User: The target is a DUF6894 family protein from Mesorhizobium liriopis, and the binder is a nanobody.

Target sequence: MPQYFFDTLENGRHVQGDVGLPCSSDADARLEAMKALPSIARDRIPSKDDWQAFTIQVRDKGGRGVYSATLTFAGQWLDGNESGTEGAPR

Starting nanobody: QVQLVESGGGLVQAGGSLRLSCGASGTTLSGGASGWYRQASGKQRELVASIYSAGIIVYADSVKGRFTISRDNAKNTVYLQMNSLKPEDTAVYYCKARVRRGGLYIDYWGQGTQVTVSS

A model of the two together, with the target as the first chain:
Amino acid sequence: MPQYFFDTLENGRHVQGDVGLPCSSDADARLEAMKALPSIARDRIPSKDDWQAFTIQVRDKGGRGVYSATLTFAGQWLDGNESGTEGAPR
Amino acid sequence: QVQLVESGGGLVQAGGSLRLSCGASGTTLSGGASGWYRQASGKQRELVASIYSAGIIVYADSVKGRFTISRDNAKNTVYLQMNSLKPEDTAVYYCKARVRRGGLYIDYWGQGTQVTVSS
């Protein structure tokens, strides 16, 4: 079966995949990336940061880019006091 | 019931190697998320290495190139080969497995194994 390589990035920090995964086609490699991405995000989102981005890039064994997917997380507190300094008295 | 049992921890000199093993019972590890986390004294538990989906691997930056995670689906076991150990690697190492239960994913943890790296 063809070999595919999955590079993962977290907030722009690239970690090149060094172990190939056999997939029957480009479409199957895309599907594996789509399955892995939410699972990675679930493990990594619980942190102090409210903005995070997770990317998987798929390459074939020749180094050709096949697929790229990004999942972004943007959280915010719904506290009315977040802009309290803006409302300072005149 | 799902049970994860770690082994292979201990005391080792800097530059040395250890291999951690995590055997699972009550669930299968294949096709799912499983991996290793560590917690140093006074710090939050952090990812060391994890296997997602059918074999996509994520490493913490601090261990890339020194540690290797692998999974033997026939033995229902996940391994962590730790080479070139540094005192900074001293921590309790925990195995984690994610198990699908109905419409939810539940994480199970092992008891932890101490790794101490002396300078």

Which part of the target is in play?

Reply: The site spans target helix residues E32, A36, S39, I40, R42, D43 and R44, strand residues including F6, T8, R13 and V15, and a loop from V19 to L21. All structures and binding outcomes here are computed, not measured. Numbering runs sequentially along each chain, without an antibody scheme.

User: The starting nanobody has no reliable pose, so its CDR2 residue S53 has no assigned contacts. Would S53→D bind less well?

Reply: Yes, it is predicted to bind less well. The variant cannot be placed reliably either, so no contact explains the loss. The start remains the running best.

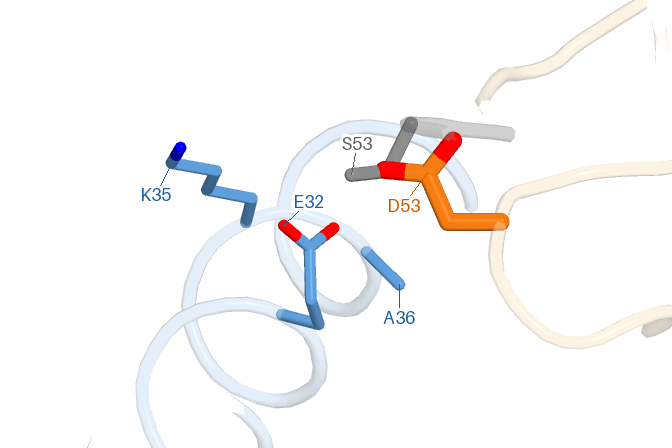
Binder edit S53→D near target E32, K35 and A36, with the old side chain gray, the new one orange and target residues blue. Each close-up shows one of several predicted models, with close polar atoms joined by dashes; a bond that most other predictions lack is treated as absent in the text.

User: Binder G55, also in CDR2, likewise has no known partner. Does G55→F strengthen the hold?

Reply: No, predicted binding gets weaker, and the edit is dropped. The pose stays unresolved, so it is only a guess that the ring is too bulky here.

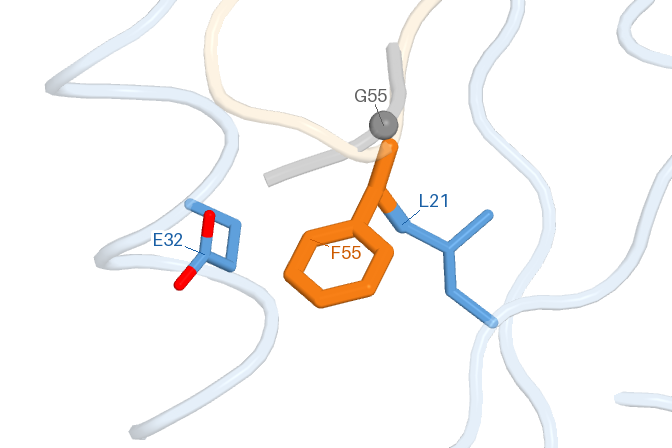
Binder edit G55→F with target L21 and E32.

User: Back at binder S53, does S53→L give the target a stronger partner?

Reply: No, a weaker one is predicted. A hydrophobic side chain does not settle the pose either, and serine stays.

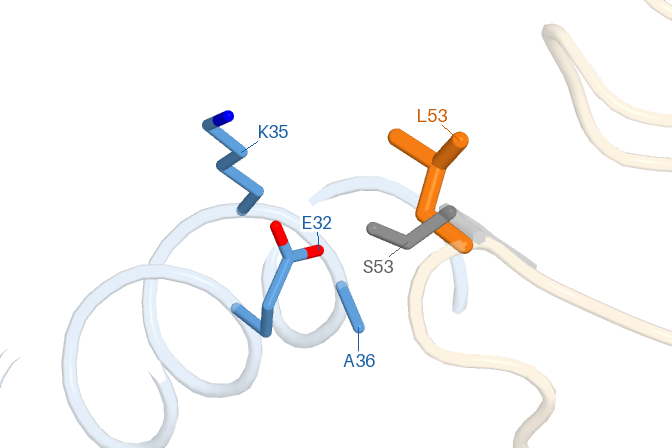
Binder edit S53→L with target E32, K35 and A36.

User: Would S53→A, which only removes that serine's hydroxyl, be worth keeping?

Reply: No, computed binding declines. Acidic, bulky and small replacements all lose, which suggests the hydroxyl is useful, though there is no trustworthy pose to show how.

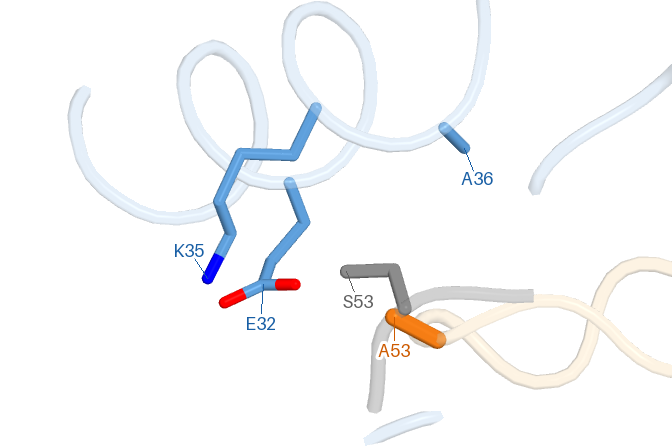
Binder edit S53→A with target E32, K35 and A36.

User: In the binder's CDR3, Y105 has no defined contacts. What does Y105→N do to predicted binding?

Reply: Improvement. The nanobody now takes a credible pose, with the backbone of N105 hydrogen bonding to target R42. That bond does not require asparagine, so the gain may come from replacing a large ring with a compact polar group. N105 joins the running best.

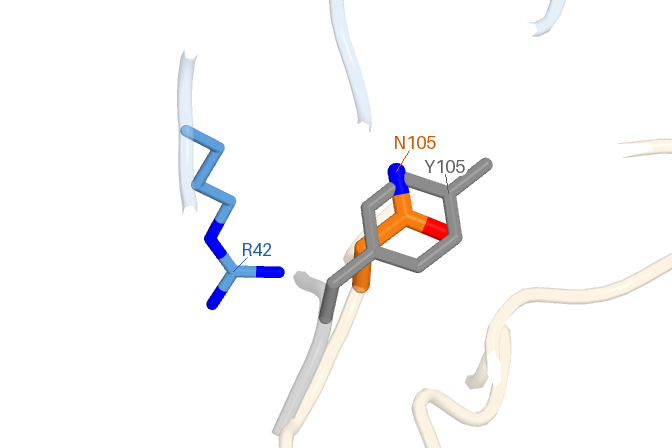
Binder edit Y105→N with target R42.

User: Given that backbone bond to target R42, would N105→S be a step backward?

Reply: No, the prediction is more like standing still. Serine makes the same backbone bond, so either small polar residue appears to serve. The running best keeps N105.

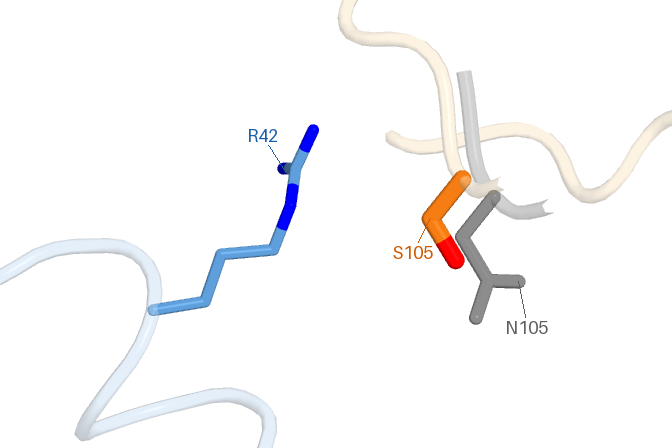
Binder edit N105→S with target R42.

User: Binder A54 grazes target L21 and E32, while G55 just brushes L21. Would A54→P with G55→A bind less well than the running best?

Reply: No, it is predicted to bind better, and both edits carry forward. P54 rests against target L21, and A55 against F6 and L21. Binder framework residue D61 gains contact with target R13, while binder Y52 and S53 leave target A36, and S53 loses a hydrogen bond to target E32. Both edits add nonpolar surface and probably stiffen the loop, but this round cannot divide the credit.

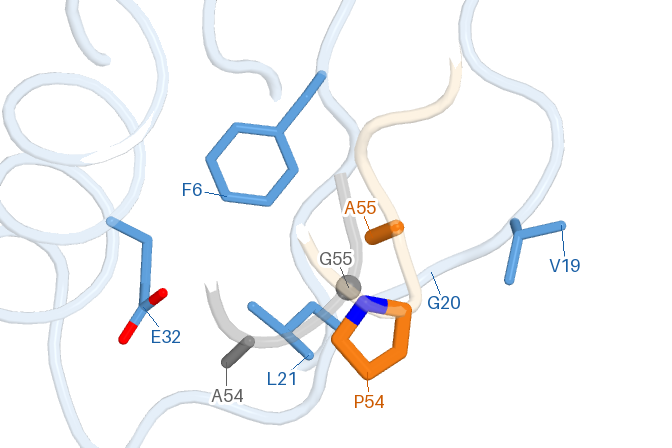
Binder edits A54→P and G55→A with target F6, V19, G20, L21 and E32.

User: Binder P54 now leans on target L21. Does P54→I strengthen the hold?

Reply: No, modelled binding gets weaker, so proline stays. Isoleucine still reaches L21, which suggests that proline offers something beyond hydrophobic contact, perhaps its restraint on the backbone.

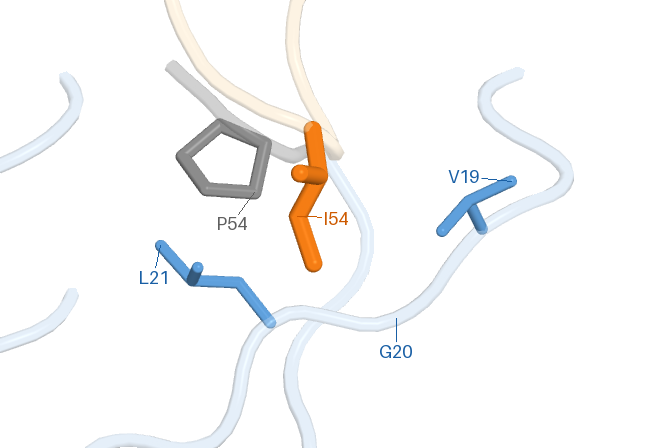
Binder edit P54→I with target V19, G20 and L21.

User: Binder I56 in CDR2 sits against target F6 and A36. Does I56→V make a stronger partner?

Reply: No, a much weaker one is predicted, and the edit is discarded. The pose becomes unreliable. Valine is only one carbon smaller, so isoleucine's full reach may be needed to bridge the target's strand and helix.

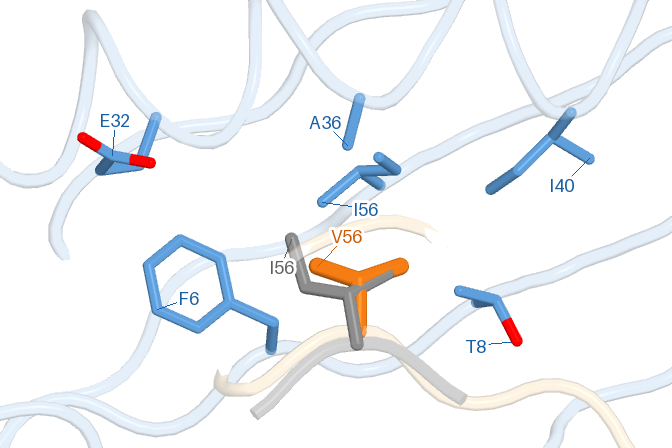
Binder edit I56→V with target residues including F6, A36 and I40.

User: Binder R98 in CDR3 hydrogen bonds to target S39, forms a salt bridge with D43 and lies against the like-charged R42. Would R98→H be worth keeping, together with I56→T at the contact with target F6 and A36?

Reply: No, predicted binding declines sharply, and no dependable pose remains. Threonine brings a hydroxyl to a nonpolar patch, while histidine is shorter than arginine and mostly neutral. Either could be responsible, and neither is kept.

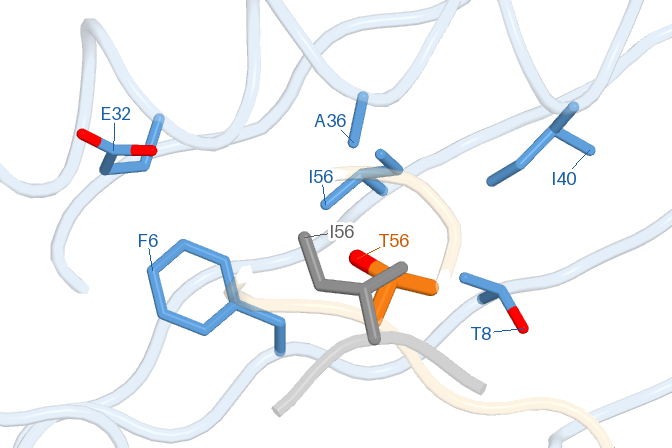
Binder edit I56→T with target residues including F6, A36 and I40.

User: Take P54→S, at the contact with target L21, plus R98→Y, at the contacts with target S39, R42 and D43. What is the predicted effect?

Reply: Decline, and a large one, so both are dropped. S54 only skims target V19 and L21. Y98 lies against S39 and R42 but lacks arginine's hydrogen bonds and salt bridge. Binder N105 and D61 also lose their contacts, and binder K96 ends up near the like-charged target R42, although binder D107 moves clear of target D43. Lost packing and lost polar bonds may both contribute.

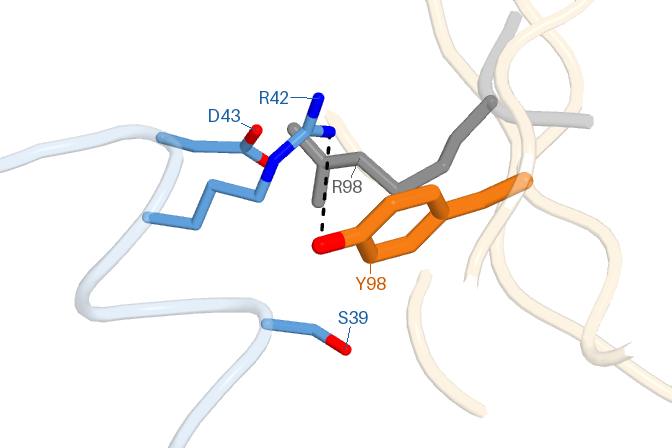
Binder edit R98→Y with target S39, R42 and D43.

User: Binder V58 in CDR2 contacts target I40, and N105 bonds to target R42. Would V58→I with N105→Y be a step backward?

Reply: No, predicted binding about stands still, and the running best is unchanged. I58 still meets I40 and Y105 keeps the backbone bond, while binder D61 loses target R13. The edits could both be neutral, or they could cancel.

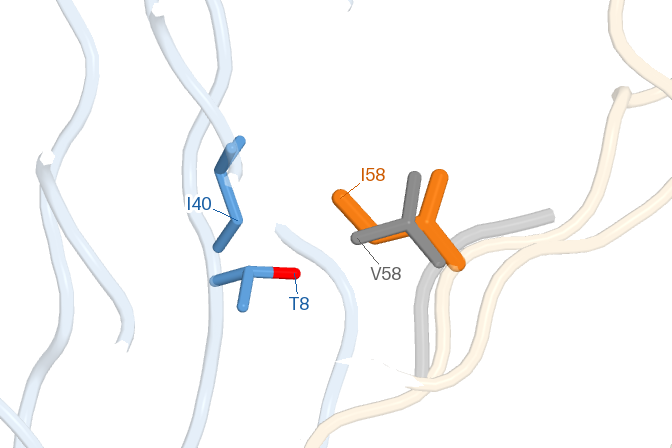
Binder edit V58→I with target T8 and I40.

User: Binder A55 nestles against target F6 and L21. Would A55→G bind less well?

Reply: Yes, far less well in the prediction, which no longer settles on a pose. Proline at 54 is therefore not enough on its own. Alanine stays, its methyl group probably filling a small hydrophobic space, steadying the loop, or both.

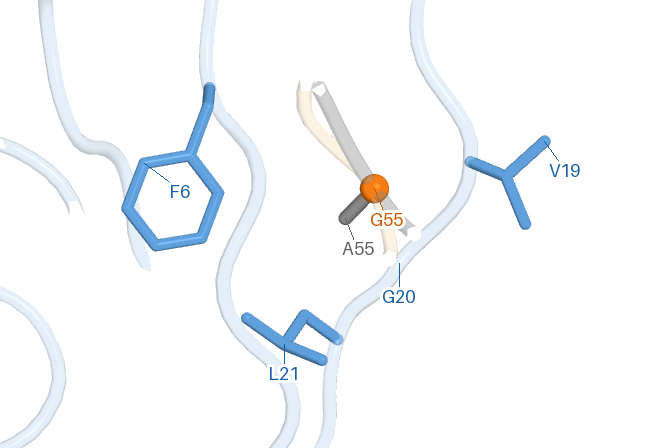
Binder edit A55→G with target F6, V19, G20 and L21.

User: Does A55→T at that same spot strengthen the hold when paired with V58→Y, at the contact with target I40?

Reply: No, computed binding gets much weaker, and neither edit is kept. The placement is uncertain. Branched, polar threonine may not fit where alanine does, and tyrosine may crowd I40, but their effects cannot be separated.

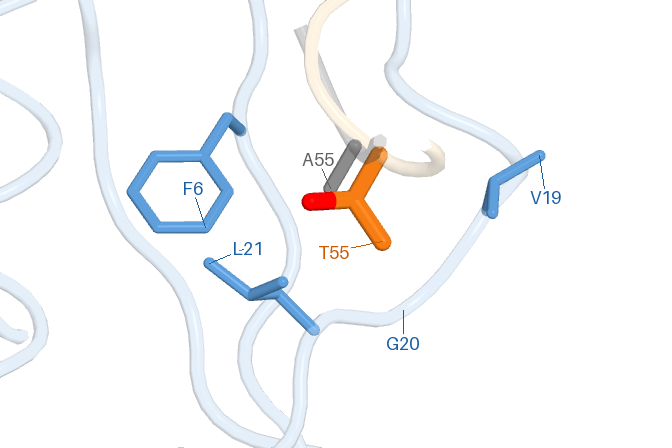
Binder edit A55→T, laid onto the earlier design's pose, with target F6, V19, G20 and L21.

User: Binder I106 in CDR3 lightly touches target R42. Does I106→V make a stronger partner alongside A55→G, at target F6 and L21, and R98→Y, at target S39, R42 and D43?

Reply: No, a far weaker one is expected, with no clear pose, and all three are dropped. A55→G causes a large predicted loss even alone, so this says little about the other two.

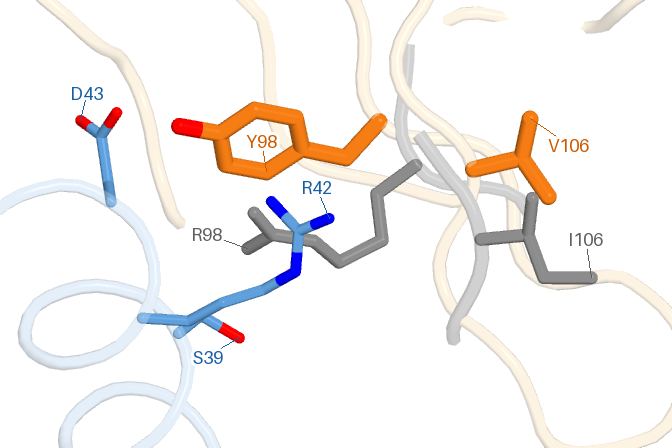
Binder edits R98→Y and I106→V with target S39, R42 and D43.

User: Binder S50 in CDR2 just reaches target D43. Would S50→R be worth keeping with I56→L, at target F6 and A36, and I106→F, beside target R42?

Reply: No, predicted binding falls steeply, so the running best stands. There is no reliable pose to read. Arginine could complement D43 in charge yet be too long, leucine branches differently from isoleucine, and phenylalanine adds bulk. Any of them might spoil the fit.

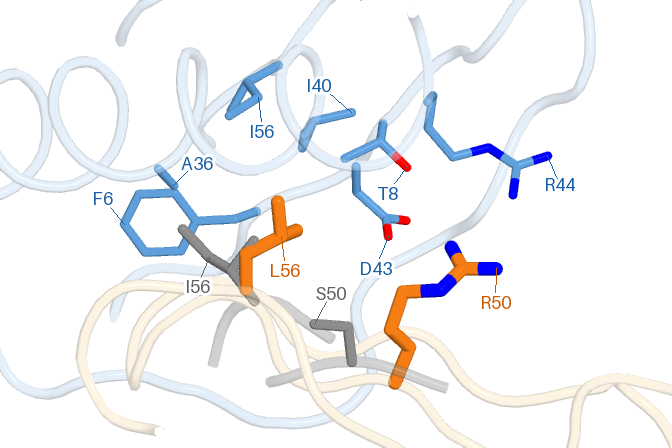
Binder edits I56→L and S50→R with target residues including F6, A36, D43 and R44.

User: What is predicted for V58→I alone, where the binder's valine meets target I40?

Reply: Improvement. I58 contacts the same I40, and its extra carbon probably makes the hydrophobic fit closer. It enters the running best. This also suggests that N105→Y offsets the gain when the two are paired.

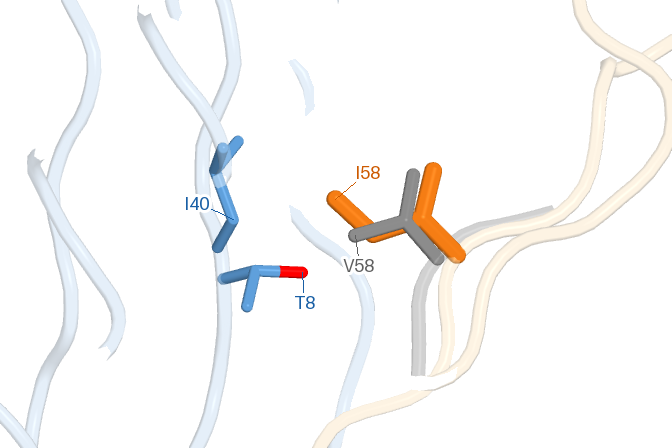
Binder edit V58→I with target T8 and I40.

User: Would S50→Y, at the binder's glancing contact with target D43, be a step backward?

Reply: Yes, modelled binding worsens greatly, and serine stays. The variant has no convincing pose. A residue that makes little contact may still have little room around it, and the ring plausibly does not fit.

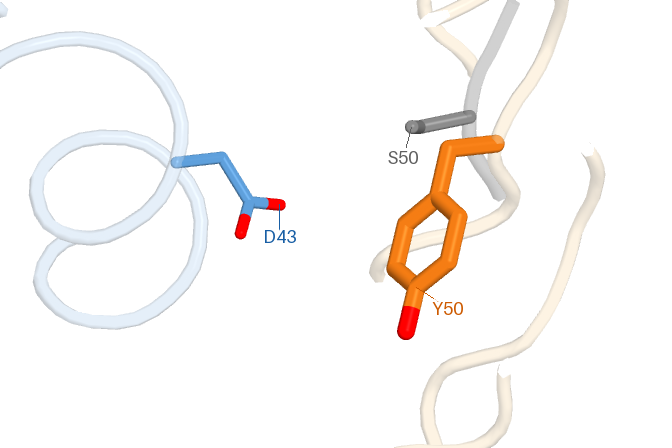
Binder edit S50→Y with target D43.

User: In the binder's CDR3, L104 has no consistent target contact, N105 bonds to target R42 through its backbone, and I106 brushes R42. Would L104→G, N105→S and I106→V together bind less well?

Reply: No, this variant is predicted to bind better, and all three are kept. S105 hydrogen bonds to R42, V106 still only brushes it, and G104 has no regular partner. Smaller side chains may let the loop settle beside R42, but the contacts do not clearly explain the gain. N105→S alone is about neutral in an earlier design, and no single edit can take the credit.

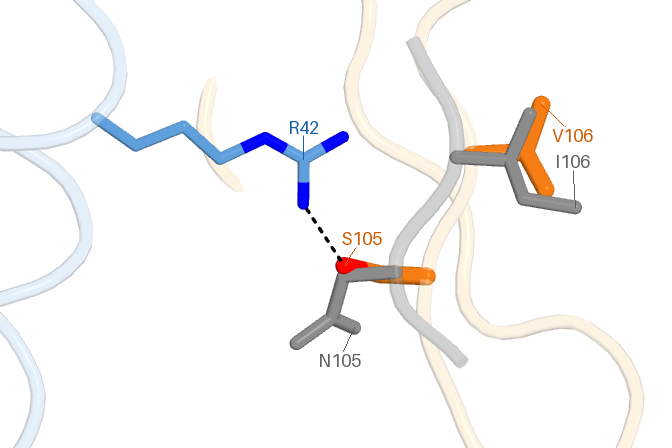
Binder edits N105→S and I106→V with target R42.

User: Which design is best overall?

Reply: The best carries A54→P, G55→A, V58→I, L104→G, Y105→S and I106→V. It is predicted to bind far better than the start, with moderate confidence in the modelled interface.

Final sequence: QVQLVESGGGLVQAGGSLRLSCGASGTTLSGGASGWYRQASGKQRELVASIYSPAIIIYADSVKGRFTISRDNAKNTVYLQMNSLKPEDTAVYYCKARVRRGGGSVDYWGQGTQVTVSS

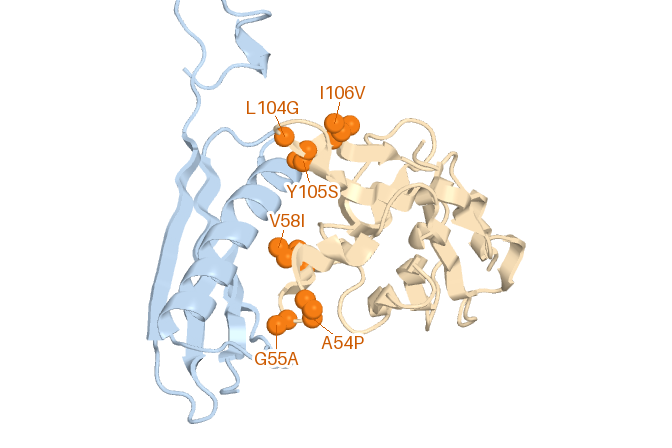
The whole final complex, with the target pale blue, the binder pale orange and side chains that differ from the start as orange spheres.

User: What does this target want from a binder?

Reply: The predictions favor closely fitted nonpolar side chains in CDR2: proline at 54 on target L21, alanine at 55 on F6 and L21, isoleucine at 56 on F6 and A36, and isoleucine at 58 on I40.

They also favor polar partners for the target's helix. Binder R98 bonds to target S39 and D43, while binder Y52 lies along S39 and I40 and hydrogen bonds to D43. Binder K96 and D107 form salt bridges with target D43 and R42 respectively, and a small polar residue at binder position 105 suits R42. In the framework, binder L47, D61 and K64 meet target R44, R13 and V15 respectively. Of these positions only 105 is edited alone, so the others' importance is inferred.

The predictions argue against replacing binder S53 or P54, shortening I56, putting glycine or a large ring at 55, and adding bulk at 50. Every variant lacking R98 also fares much worse, though always alongside other edits.